# Editing a nanobody against a Spirochaetota anti-sigma factor antagonist

Target sequence: MQIATYEKEGTLIINIIGEVDLYNAPKIKEVINDTIKKNFTKFIINMNEVTYIDSTGIGSLIFARQTILAAKGSLRLINIKDSVKKIFELTKLNNFFTIYNSESEAIASFSK

Starting nanobody: EVQLVESGGGLVQAGGSLRLSCVASGITFSDGFQAWYRQPPGNERDWVATIIGGITIYADSVKGRFTVSRDNAKNTLYLQMNSLEPEDTATYYCWDLDYKIWGQGTLVTVSS

In silico complex, binder last:
Amino acid sequence: MQIATYEKEGTLIINIIGEVDLYNAPKIKEVINDTIKKNFTKFIINMNEVTYIDSTGIGSLIFARQTILAAKGSLRLINIKDSVKKIFELTKLNNFFTIYNSESEAIASFSK
Amino acid sequence: EVQLVESGGGLVQAGGSLRLSCVASGITFSDGFQAWYRQPPGNERDWVATIIGGITIYADSVKGRFTVSRDNAKNTLYLQMNSLEPEDTATYYCWDLDYKIWGQGTLVTVSS
Repeated sequence: MQIATYEKEGTLIINIIGEVDLYNAPKIKEVINDTIKKNFTKFIINMNEVTYIDSTGIGSLIFARQTILAAKGSLRLINIKDSVKKIFELTKLNNFFTIYNSESEAIASFSK
Repeated sequence: EVQLVESGGGLVQAGGSLRLSCVASGITFSDGFQAWYRQPPGNERDWVATIIGGITIYADSVKGRFTVSRDNAKNTLYLQMNSLEPEDTATYYCWDLDYKIWGQGTLVTVSS
């Protein structure tokens, strides 16, 4: 698993690449904690390159959501595909997270 | 070898309470992802509640009335159902994400 981050329009975009499981889920928590310290309030996790996720991986996404909300920030997920999308639909996580099909839609969603 | 067994269903009057149990064998619930679903007669299986780690999530229709919990020492998932309504009538299923297995279900009938 690799994580790449970049900033666009005051939003932190976190790209996750590969499998999210027991061995690598803690790295997501670490990135969230570090970026909260940098006063970001708008977060996007891009799932486009996520090929596999288990309960530990889902736990890290829930941690990210709860941590960002506690810091009065906002989180969006984007580009959930294939087998990961099926897991989200079965578990109704698509009702728990705010999900868009593109980065531009997610960035636009922060404007109110 | 791997099995989930629900129990505690039955007939109850509206306003009543029931506690459902789901005992696992061949797997360990521990910090995994478990959920309760229900299937009303003649309808699709609907999500009720999720427990993962120390976090619990509920469907809007049951929030405030139902409580999901887990006893790791007994390898048992619980659903405490209070203020039951006729619309809660369904077969209730326990589910584990990592093993992708369902229990056999336990029937709950709420009479008016």

The target is an anti-sigma factor antagonist from Spirochaetota, or possibly one domain of it. The site is largely helical, with nonpolar Ile58, Ile62, Leu90 and Phe96 alongside polar Ser55 and Thr91. Both chains are numbered sequentially, without an antibody numbering scheme.

In the starting binder, Phe33 of CDR1 rests against target Ile58 and Thr91, while Ile52, Ile55 and Ile57 of CDR2 cover a patch around target Gly59, Ile62 and Phe96. In CDR3, Trp95 meets target Leu90 and Thr91, and Leu97 and Asp98 meet target Ser55. Framework residues Tyr37 and Trp47 reach target Leu90 and Lys92, respectively. All structures here are computed, so every effect on binding is a prediction rather than a measurement.

Each design is made from, and compared with, the best one so far, called the parent sequence.

Design 1. If the binder takes Gly32 to Leu, Phe33 to Thr, Ile55 to Met and Leu97 to Tyr, its complex is predicted to form less readily. No reliable binding arrangement emerges. Threonine may cover target Ile58 and Thr91 poorly compared with the phenyl ring, but the simultaneous edits prevent blaming any one. The parent sequence stays.

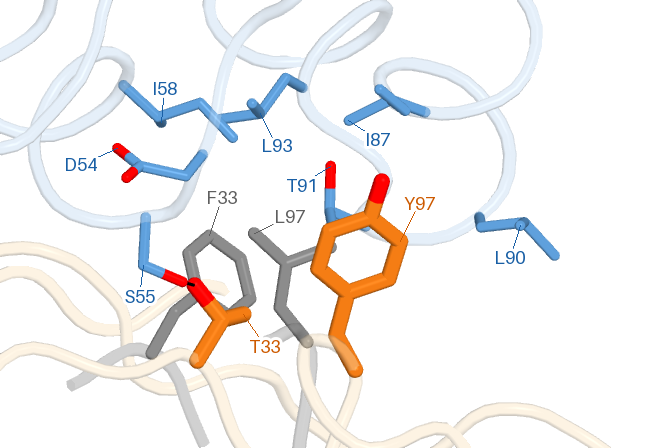
Binder edits Leu97 to Tyr and Phe33 to Thr, with old side chains gray, new ones orange, and target residues including Ser55, Ile58 and Thr91 blue. These views use one predicted model apiece and draw its polar contacts as dashes; a bond that most other predictions lack is treated as absent in the text.

Design 2. For Ile57 to Asn, the predicted call is no real difference. Isoleucine lies against target Ile62 and Phe96, whereas the polar asparagine only grazes Lys92 and Phe96. New contacts elsewhere may compensate, including binder Phe33 with target Leu93 and binder Leu97 with target Ile87. The edit is not kept.

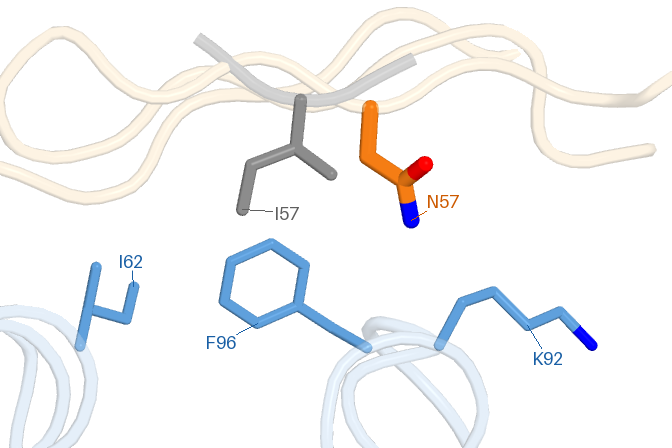
Binder Ile57 to Asn, with target Ile62, Lys92 and Phe96.

Design 3. Under Asp98 to Tyr, the interface is expected to become weaker. The aspartate hydrogen-bonds to both the backbone and the side chain of target Ser55, and with tyrosine the binder cannot be placed with confidence. A bulky phenol probably cannot reproduce the geometry of a compact carboxylate. Asp98 stays.

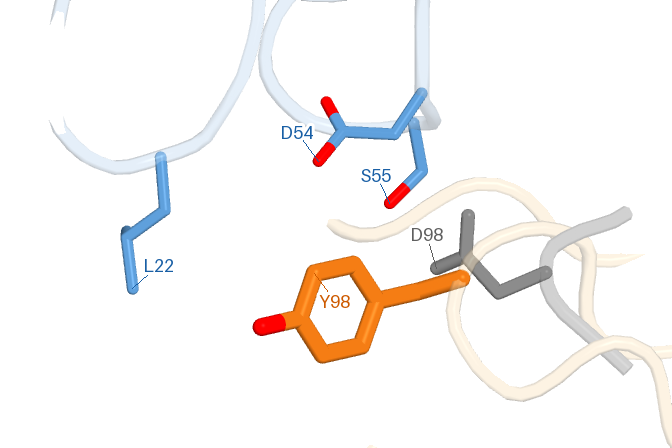
Binder Asp98 to Tyr, with target Leu22, Asp54 and Ser55.

Design 4. Predicted binding after Ile57 to Leu is stronger. Leucine keeps the contact with target Phe96 and gives up Ile62, while binder Leu97 gains target Ile87 and binder Asp98 settles against target Ser55. Those CDR3 gains also appear with asparagine at 57, so they alone do not explain the result. A nonpolar side chain that branches farther from the backbone may simply fit Phe96 better. This becomes the parent sequence.

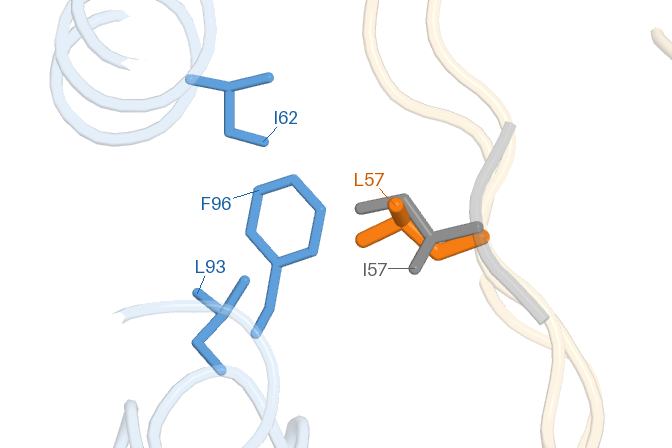
Binder Ile57 to Leu, with target Ile62, Leu93 and Phe96.

Design 5. Ile52 to Phe leaves the binder's modelled hold looser than that of the parent sequence. Isoleucine sits against the target helix at Ser55, Ile58 and Gly59, and the variant finds no dependable placement. Glycine lets a partner come close to the helix backbone, which may leave too little room for a rigid ring. The edit is dropped.

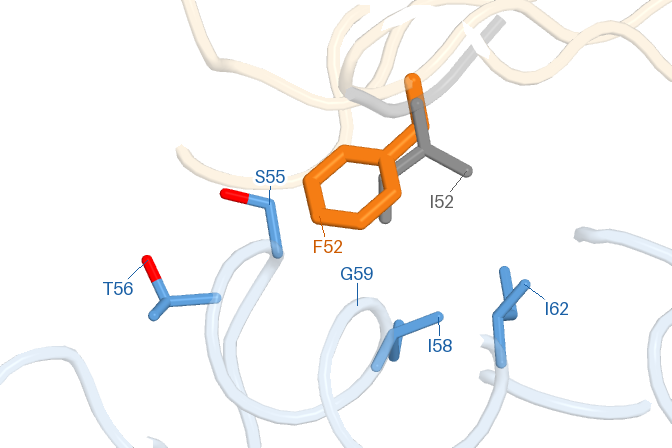
Binder Ile52 to Phe, with target Ser55, Ile58, Gly59 and Ile62.

Design 6. The binder bearing Gly32 to Ser, Phe33 to Trp, Ile52 to Phe and Ile55 to Ala is predicted to engage the target far less tightly than the parent sequence does. Its position on the target is uncertain. The side chains that share target Ser55 and Ile58 grow, while the one on target Ile62 shrinks, so crowding and lost coverage may combine. None of these edits is carried forward.

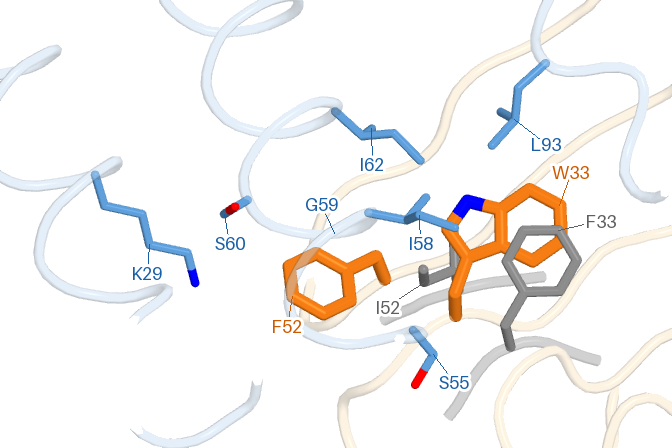
Binder Phe33 to Trp and Ile52 to Phe, with target Ser55, Ile58, Gly59 and Leu93.

Design 7. If the binder undergoes Ile55 to Gly, the complex is expected to form less readily. The edit removes the side chain that leans on target Ile62, and no convincing complex results. Lost nonpolar contact and a more flexible CDR2 are both plausible causes. The parent sequence stands.

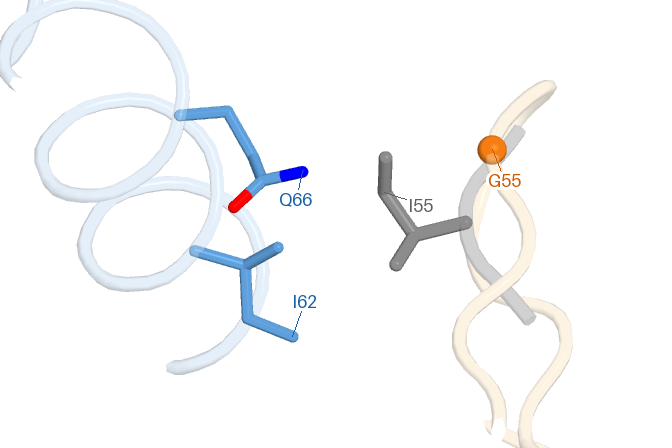
Binder Ile55 to Gly, with target Ile62 and Gln66.

Design 8. For Phe33 to Met, Leu57 to Met, Leu97 to Asn and Asp98 to Lys, the computed call is far worse. The new contacts cannot be read reliably. Lysine cannot accept hydrogen bonds from target Ser55 as aspartate can, and asparagine is a polar substitute for the leucine on target Ile87. Either could matter, as could the methionines, and the set is discarded.

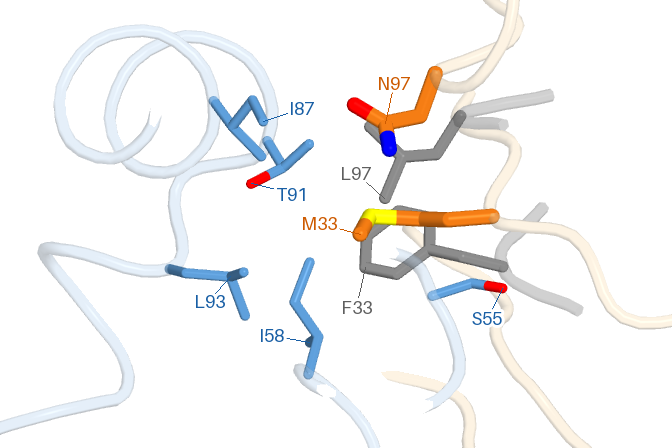
Binder Phe33 to Met and Leu97 to Asn, with target Ser55, Ile58, Ile87 and Thr91.

Design 9. Under Leu97 to Ile, the interface is predicted to become much weaker. Leucine touches target Ser55 and Ile87, whereas its isomer yields no trustworthy arrangement. Size and hydrophobicity hardly change, which points to shape: branching next to the backbone may shorten the reach or disturb CDR3. Leu97 stays.

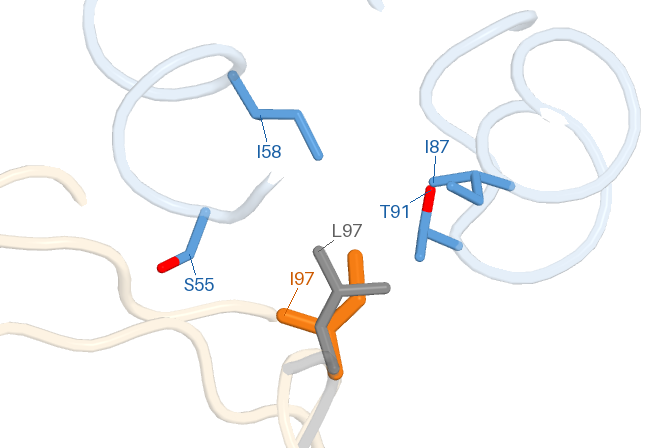
Binder Leu97 to Ile, with target Ser55, Ile58, Ile87 and Thr91.

Design 10. Modelled binding after Ile55 to Phe is much stronger. Isoleucine reaches only target Ile62, while the ring keeps that contact and extends to Gln66 and Phe96. The larger side chain probably buries more of this mostly nonpolar patch. Elsewhere, binder Leu97 trades target Ile87 for Asp54. This becomes the parent sequence.

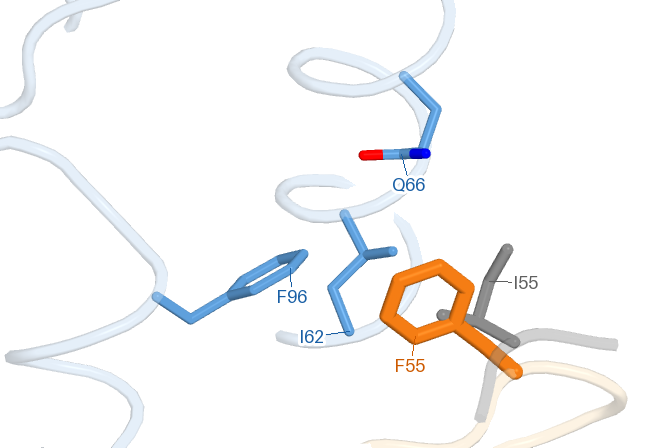
Binder Ile55 to Phe, with target Ile62, Gln66 and Phe96.

Design 11. Together, Phe33 to Trp, Ile52 to Leu, Leu57 to Tyr and Leu97 to Asp leave the predicted hold far looser than that of the parent sequence. No clear binding mode appears. Aspartate would put a negative charge where leucine meets target Asp54 and Ile58, and the larger rings may crowd target Ile58 and Phe96. These effects cannot be separated here, and the set is dropped.

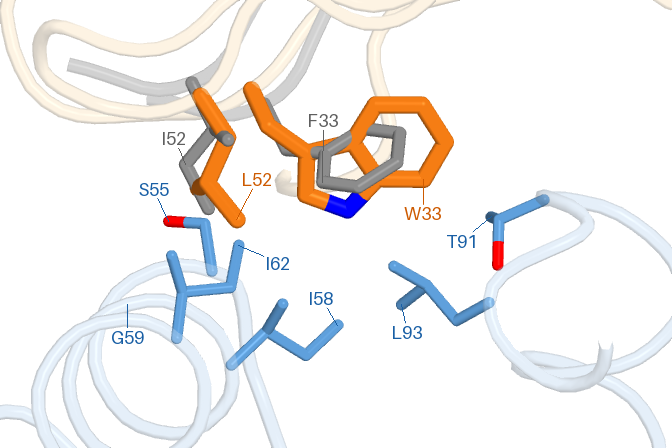
Binder Phe33 to Trp and Ile52 to Leu, overlaid on the parent sequence's pose, with target Ser55, Ile58, Ile62 and Thr91.

Design 12. The binder bearing Phe33 to Trp alone is expected to engage the target far less tightly than the parent sequence does. Phenylalanine fits among target Ser55, Ile58 and Thr91, but with tryptophan the placement becomes unreliable. The double ring is probably too large for this space and may also have contributed in designs 6 and 11. It is not kept.

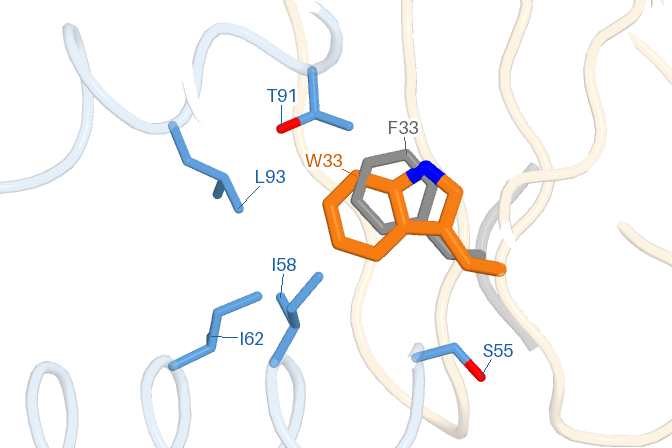
Binder Phe33 to Trp, with target Ser55, Ile58, Thr91 and Leu93.

Design 13. If the binder undergoes Phe33 to Leu, the complex is predicted to form more readily. Leucine still contacts target Ile58 and Thr91, and its backbone now hydrogen-bonds to Ser55. Binder Thr50 also gains a hydrogen bond to the backbone of target Thr91, suggesting that the smaller side chain lets the surfaces settle closer. Binder Leu97 returns from target Asp54 to Ile87, and binder Phe55 loses target Gln66. This becomes the parent sequence.

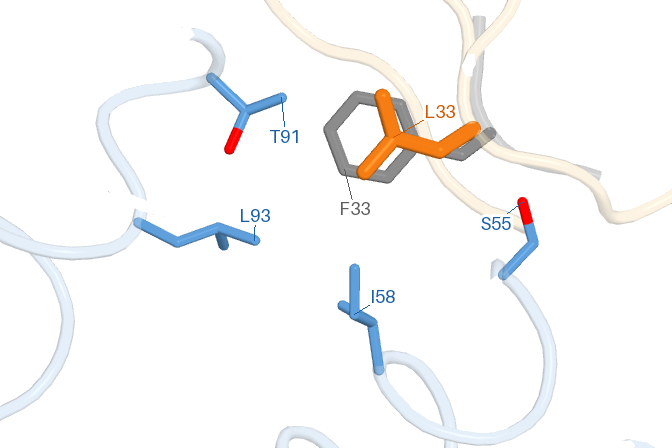
Binder Phe33 to Leu, with target Ser55, Ile58, Thr91 and Leu93.

Design 14. For Asp31 to Gly, Gly32 to Ser, Ile52 to Leu and Thr56 to Ile, the predicted call is better. Binder Gly31 now brushes target Ser55, as position 32 does before and after, while position 56 still makes no lasting contact. Binder Leu52 keeps target Ser55 and Ile58 but loses Ile62, and binder Phe55 gains target Leu93. These small shifts do not clearly explain the gain, and no single edit can take the credit. All four enter the parent sequence.

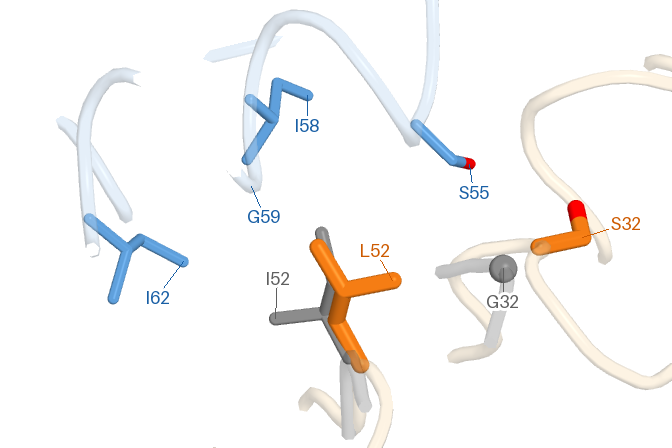
Binder Ile52 to Leu and Gly32 to Ser, with target Ser55, Ile58, Gly59 and Ile62.

Design 15. Under Leu97 to Gly, the modelled interface becomes much weaker. Leucine rests on target Ile87, whereas glycine has no stable contact. Packing is also lost between binder Leu33 and target Ile58, and between binder Asp98 and target Ser55, so Leu97 may support its neighbours. Binder Lys100 and Thr50 gain packing against target Ile87 and Thr91, respectively, apparently without making up the loss. Leu97 stays.

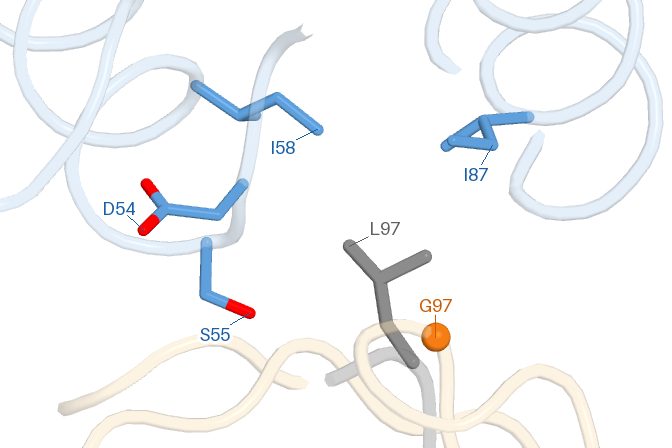
Binder Leu97 to Gly, with target Asp54, Ser55, Ile58 and Ile87.

Design 16. Predicted binding after Phe55 to Met is about the same. Methionine reaches target Ile62, Leu93 and Phe96 just as phenylalanine does, suggesting that nonpolar reach matters more here than aromaticity. Binder Leu52 regains target Ile62, while binder Leu33 loses target Ile58. The parent sequence keeps Phe55.

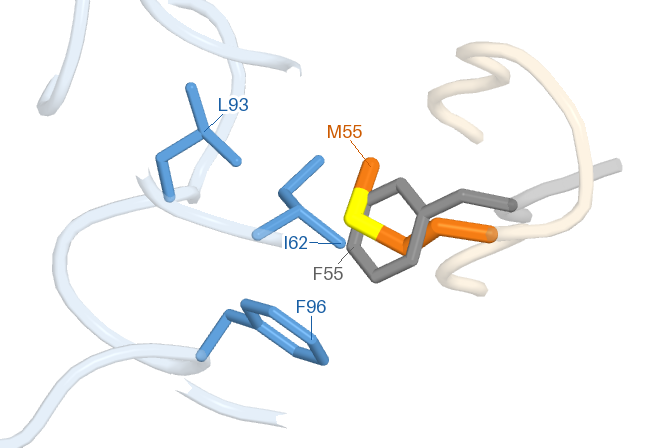
Binder Phe55 to Met, with target Ile62, Leu93 and Phe96.

The best overall is design 14, predicted to bind far better than the starting nanobody. It carries Asp31 to Gly, Gly32 to Ser, Phe33 to Leu, Ile52 to Leu, Ile55 to Phe, Thr56 to Ile and Ile57 to Leu, and its interface is modelled with confidence.

Final sequence: EVQLVESGGGLVQAGGSLRLSCVASGITFSGSLQAWYRQPPGNERDWVATILGGFILYADSVKGRFTVSRDNAKNTLYLQMNSLEPEDTATYYCWDLDYKIWGQGTLVTVSS

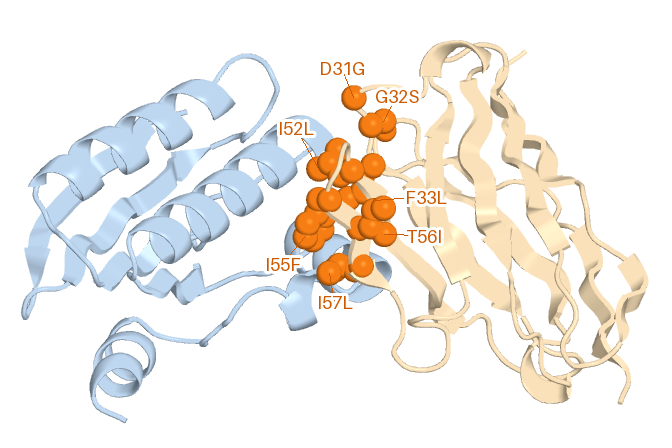
The whole final complex, with the target pale blue, the binder pale orange, and side chains that differ from the start as orange spheres.

Against this target, the predictions favor nonpolar side chains of well-matched size, supported by hydrogen bonds. Near target Ser55 and Ile58, they favor leucine at binder position 33 and leucine or isoleucine at 52. The patch of target Ile62, Leu93 and Phe96 accepts more bulk, suiting phenylalanine or methionine at binder position 55, with leucine at 57. In CDR3, they favor Leu97 against target Ile87 and Asp98 bonded to target Ser55. Binder Tyr37, Trp47, Thr50 and Trp95 complete the interface along target Leu90 to Lys92, although no edit tests them. The choices to avoid, each predicted to weaken binding on its own, are tryptophan at binder position 33, phenylalanine at 52, glycine at 55, isoleucine or glycine at 97, and tyrosine at 98.